The target is a YopX protein domain-containing protein from Campylobacter.

Target sequence: MRIGETMRLIDLKFRIWDNDNKLFVYGNMAENELLKNYDRLTQIELHTGFDDKNRKSIYEGDIVKNCETNYYVEYRYNSWRLVEVENEFISRDMVDFYFFQCRLDNRDHCDGYERLESLEVVDNIHENEKLLNAEQETANTHSNKIRKR

Starting minibinder sequence: MTPEEILEKNIKKVNKMFKDSMEKIEKIEDPEKREKLKEFARKRYQGLKEEVKYRWEDKFAKQ

Modelled complex:
Amino acid sequence: MRIGETMRLIDLKFRIWDNDNKLFVYGNMAENELLKNYDRLTQIELHTGFDDKNRKSIYEGDIVKNCETNYYVEYRYNSWRLVEVENEFISRDMVDFYFFQCRLDNRDHCDGYERLESLEVVDNIHENEKLLNAEQETANTHSNKIRKR
Amino acid sequence: MTPEEILEKNIKKVNKMFKDSMEKIEKIEDPEKREKLKEFARKRYQGLKEEVKYRWEDKFAKQ
Repeated sequence: MRIGETMRLIDLKFRIWDNDNKLFVYGNMAENELLKNYDRLTQIELHTGFDDKNRKSIYEGDIVKNCETNYYVEYRYNSWRLVEVENEFISRDMVDFYFFQCRLDNRDHCDGYERLESLEVVDNIHENEKLLNAEQETANTHSNKIRKR
Repeated sequence: MTPEEILEKNIKKVNKMFKDSMEKIEKIEDPEKREKLKEFARKRYQGLKEEVKYRWEDKFAKQ
């Protein structure tokens, strides 16, 4: 009897944001020749192991939508988090969010949790205008405080 | 907003999220399911409050 099996190299999926070309380069550890083009300080975004409602893979740094709220996906506190794009102080565990909602809706098919049917990938943190605009508005608010005096 | 006002605003938002969840849970007829979901909601609530404080400290307590 085997006790515990860990991930295979092909299951370790990731992507790299190429800012010069404004595109993602996707890879996995079984087919990792592309890593020869990158150094040890290169940042990667991990595949979460979950898909969205449309069977699109959810990666670290993706922005997912639930109802009218957008969240970015990050790994923190030993779990995948949904952090509100418009309010960085509010986050929730991505998997608990899905299962908690399923139980509130009395749905018994929550065993298919590799696809999170309440979420839709709509953007990513590298291209999201609201994150960029939030930084700009913080700078403008500082200038406006001076003028009001 | 001051950093203190931002913290208070977000704690109030988390309190409201918790209250809203508990109201939905109270409508569940199965008492065993209801009590299990209350336990989950309380743990999530505590974690959400702690995370607000951590993210607040990271932004405002550093130079």

All structures and outcomes here are computed, so each verdict rests on a predicted interface rather than an assay.

The first variant carries R55->Y, in the binder's second helix, and is predicted to bind far more weakly than the start. R55 forms a salt bridge with target E74 and rests against target V83 and F89, despite the positive R76 nearby. Tyrosine cannot keep that charge pair, a possible cause, but the variant has no reliable pose to inspect.

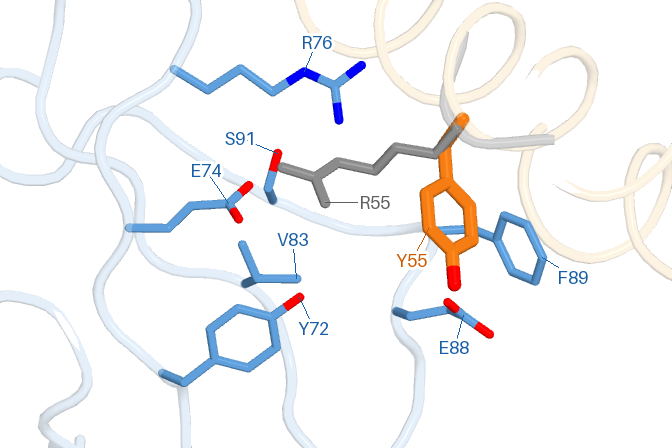
R55->Y overlaid on the earlier pose near target E74, V83 and F89, with the old side chain gray, the new one orange and target residues blue. These views use one predicted model apiece and draw its polar contacts as dashes; the description keeps to bonds found in a majority of the models.

Combining S21->L in the first helix with F60->T in the second gives much weaker predicted binding. Binder S21 has no stable target contact, while F60 lies against target F89. Losing that aromatic contact may matter, but the variant cannot be placed with confidence and neither mutation is tested alone.

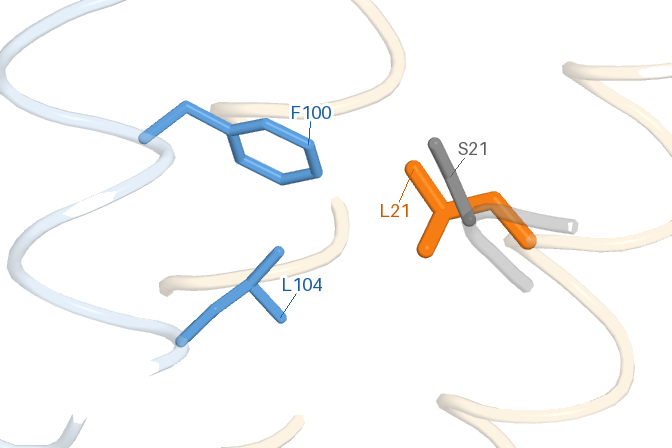
S21->L overlaid on the earlier pose, near target F100 and L104.

With R55->E, the binder is predicted to bind far more weakly. Its placement is uncertain, but a negative side chain would plausibly repel target E74, which arginine attracts.

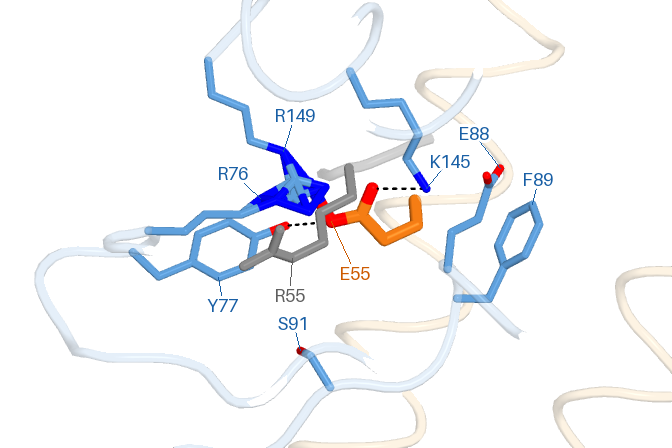
R55->E with target R76, Y77, E88 and F89.

Y54->L, in the second helix, is predicted to bind more tightly and becomes the current lead. Both side chains lean on target Y77, in a loop, and binder I25 loses its contact with target F100. Leucine may fit against the ring more easily than the larger tyrosine, though the contacts alone do not explain the gain.

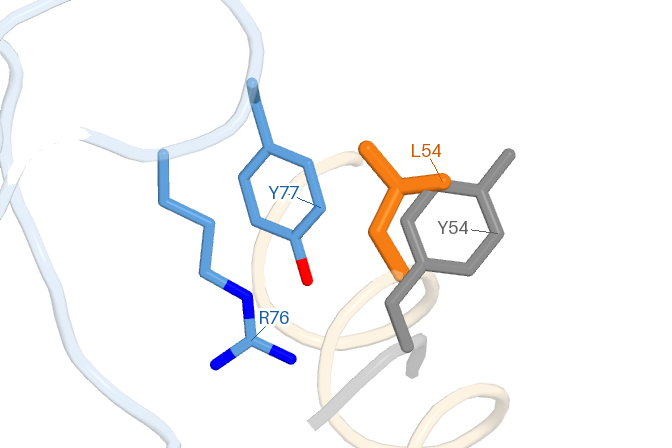
Y54->L beside target R76 and Y77.

At the same position, L54->I weakens predicted binding, so leucine stays. Isoleucine still touches target Y77. Shape may be the difference, since isoleucine branches closer to the backbone and suits a helix less well.

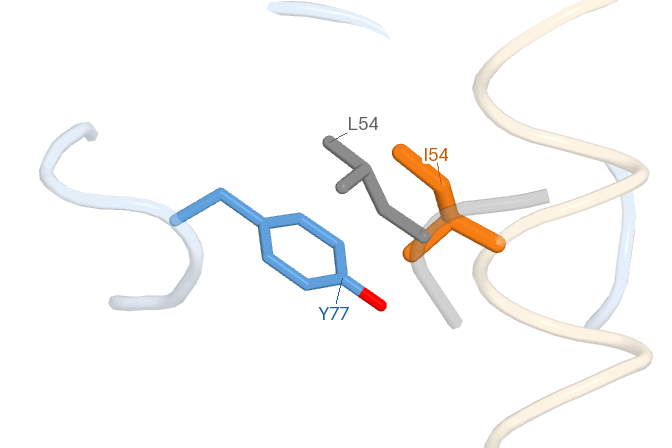
L54->I beside target Y77.

The R55->S variant is predicted to bind much more weakly than the current lead. In the lead, R55 pairs with target E74, hydrogen bonds to S91 and lies against Y77 and F89. No dependable pose emerges for serine, which is probably too short to span these partners.

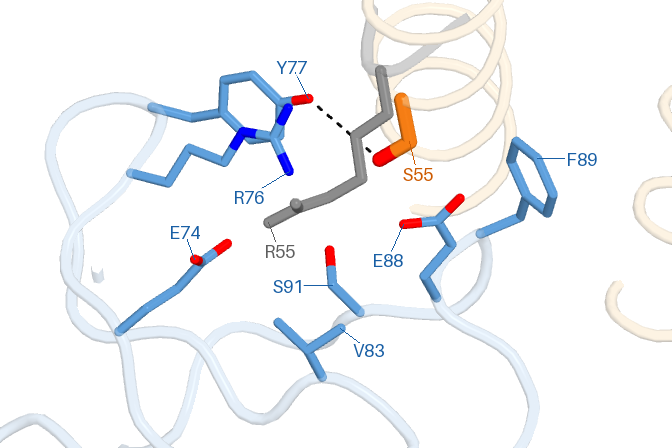
R55->S among target E74, Y77, F89 and S91.

Together, E51->N and R55->F make predicted binding far weaker. Binder E51, in the second helix, has a salt bridge to target R81 and a hydrogen bond to S91, whereas asparagine only grazes them. F55 meets target R76, E88 and F89 but cannot pair with E74. The binder shifts, and its D58 loses a salt bridge to target R76. The lost charge pairs are a likely cost, though the two mutations cannot be separated.

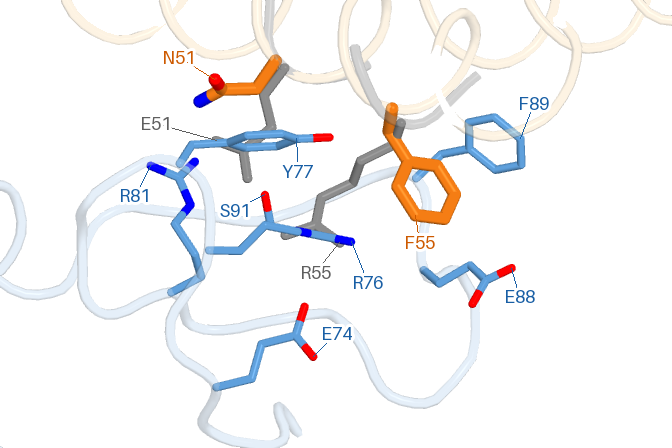
E51->N and R55->F with target E74, R76, R81, F89 and S91.

K13->W, in the first helix, is predicted to bind far more weakly. Tryptophan keeps lysine's contact with target I90 but gives up the salt bridge to target E84. This suggests that nonpolar bulk cannot stand in for the charge here.

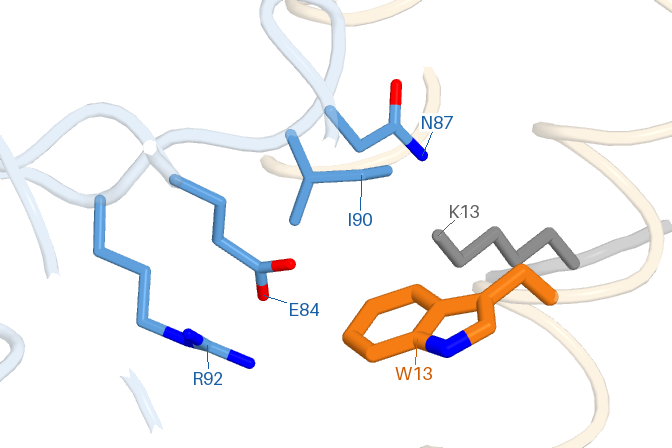
K13->W near target E84 and I90.

R44->E, in the second helix, leaves predicted binding about the same and is not kept. Arginine sits close to the similarly charged target R92, while glutamate touches target F100. Removing the apparent repulsion brings no clear benefit.

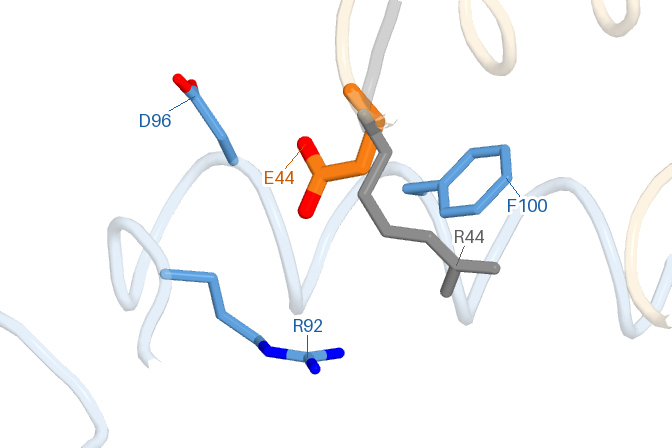
R44->E with target R92, D96 and F100.

Earlier in that helix, K36->E is predicted to bind about as tightly as the current lead and is also left behind. Lysine hardly reaches target R103, whereas glutamate forms a salt bridge with it. The new pair may do little more than repay the cost of displacing water.

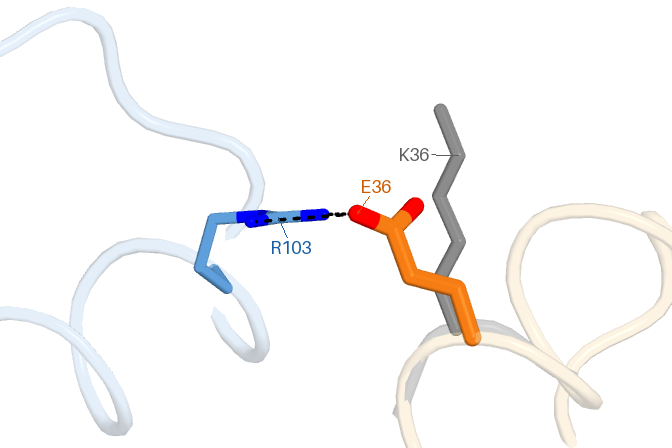
K36->E beside target R103, with the earlier binder overlaid on the new pose.

The variant with L48->M and E51->D is predicted to bind more tightly, and both mutations join L54 in the current lead. In the second helix, M48 settles against target R92, which leucine only brushes in the previous lead. D51 keeps the salt bridge to target R81 and the hydrogen bond to S91, without glutamate's broader packing. Methionine's reach or aspartate's shorter, less mobile side chain could help along these target strands, but neither can take the credit alone.

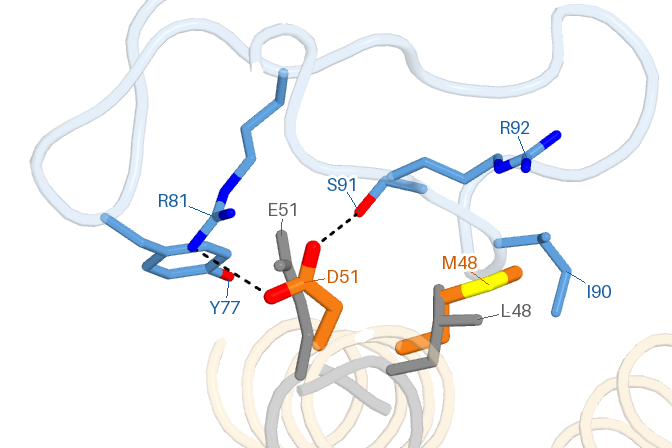
L48->M and E51->D with target R81, S91 and R92.

Predicted binding is essentially unchanged by F40->V, which is not carried forward. From the second helix, F40 covers D96, F99 and F100 on a target helix. Valine touches target F99, F100 and R103, and binder K36 also gains contact with R103, perhaps offsetting the lost ring.

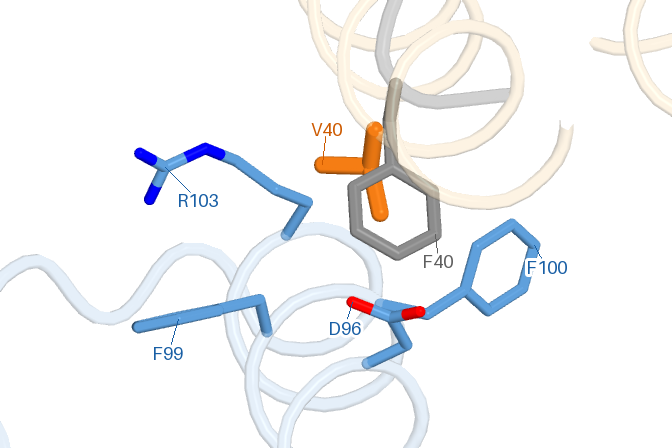
F40->V against target D96, F99, F100 and R103.

Pairing I6->Y with R55->V yields a variant predicted to bind far more weakly. Position 6, in the first helix, touches target F89 either way. V55 contacts target E88 and F89 but lacks arginine's links to E74, Y77 and S91, and binder F60 comes away from target F89. The losses point toward position 55, although a cost from Y6 cannot be excluded.

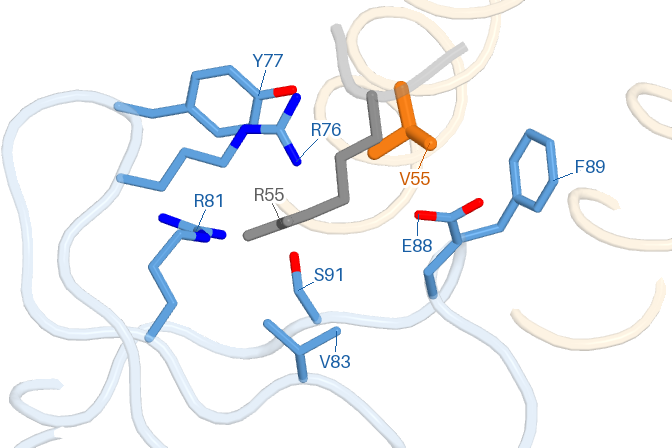
R55->V with target Y77, E88, F89 and S91.

R55->K with D58->E is predicted to bind more weakly. Near the end of the second helix, E58 retains aspartate's salt bridge to target R76 and hydrogen bond to Y77. K55 pairs with target E88 instead of E74 and loses the hydrogen bonds to Y77 and S91. Both charges are preserved, so side-chain geometry seems to matter at one or both positions.

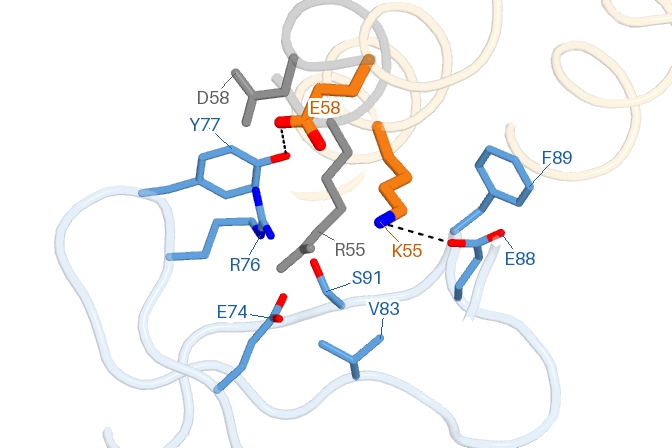
R55->K and D58->E with target E74, R76, Y77 and E88.

With D58->N and F60->L, predicted binding falls sharply. Neutral N58 barely reaches target R76 and no longer bonds to Y77, while L60 has no lasting contact to replace phenylalanine's with target F89. Either loss, or both, could be responsible.

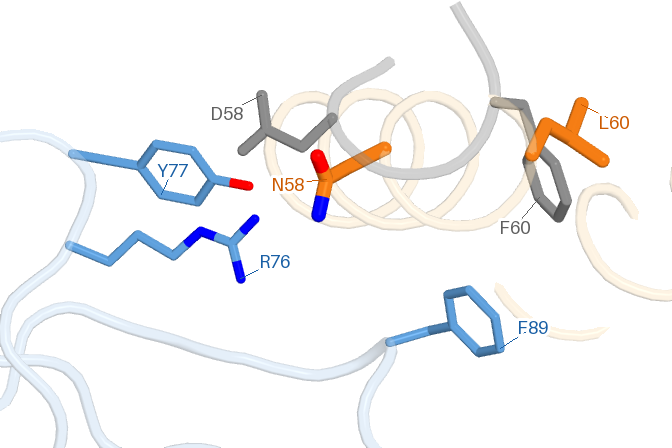
D58->N and F60->L with target R76, Y77 and F89.

A variant carrying I6->M and R55->P is predicted to bind much more weakly. Without a trustworthy pose, it is unclear whether M6 keeps isoleucine's contact with target F89. Proline removes arginine's side-chain interactions and may also distort the second helix.

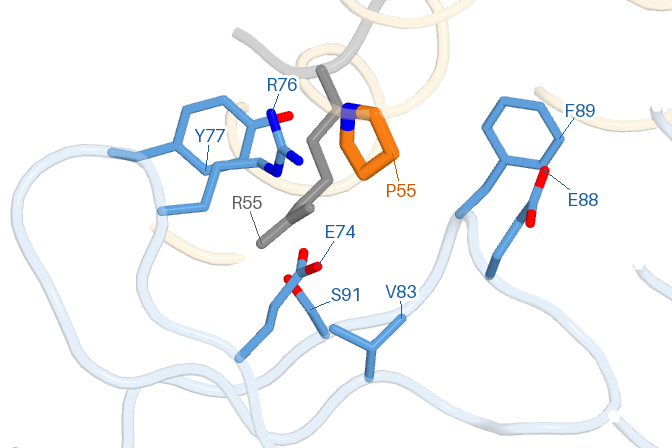
R55->P among target E74, Y77, F89 and S91.

R44->F makes little difference to predicted binding, and the current lead stands. Arginine touches target D96 and sits near R92, while phenylalanine spreads across target R92, D96, F97 and F100. Binder S21, I25 and A41 gain contact with target F100, but binder K13 and M17 leave target I90, and binder K33 loses its hydrogen bond to the backbone of target L104. The gains and losses may cancel.

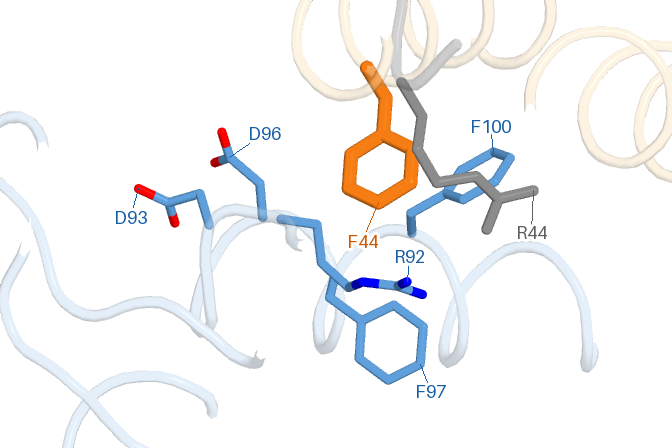
R44->F with target R92, D96, F97 and F100.

The best design of the series carries L48->M, E51->D and Y54->L, and is predicted to bind far more tightly than the start, with a confidently modelled interface.

Final sequence: MTPEEILEKNIKKVNKMFKDSMEKIEKIEDPEKREKLKEFARKRYQGMKEDVKLRWEDKFAKQ

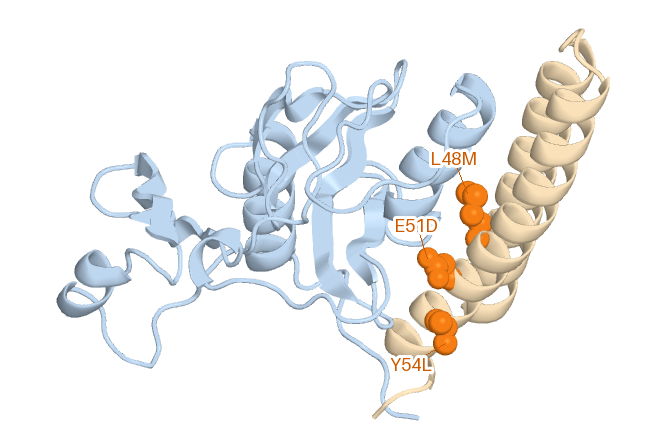
The whole final complex, with the target pale blue, the binder pale orange and the side chains from L48->M, E51->D and Y54->L as orange spheres.

Against this target, the predictions favor arginine at binder position 55, where it can reach target E74, Y77, F89 and S91 at once. Around it, they favor leucine at 54 against target Y77, and the combination of methionine at 48 on target R92 with aspartate at 51 facing target R81. They also support keeping lysine at 13 for target E84 and, on the evidence of paired mutations only, aspartate at 58 for target R76 and phenylalanine at 60 for target F89.

Binder positions 36, 40 and 44 tolerate the mutations tried, but an extra salt bridge or more packing there brings no predicted gain. The changes to avoid, by these predictions, are replacing R55, putting tryptophan at 13 or isoleucine at 54, and removing the charge at 58 together with the ring at 60.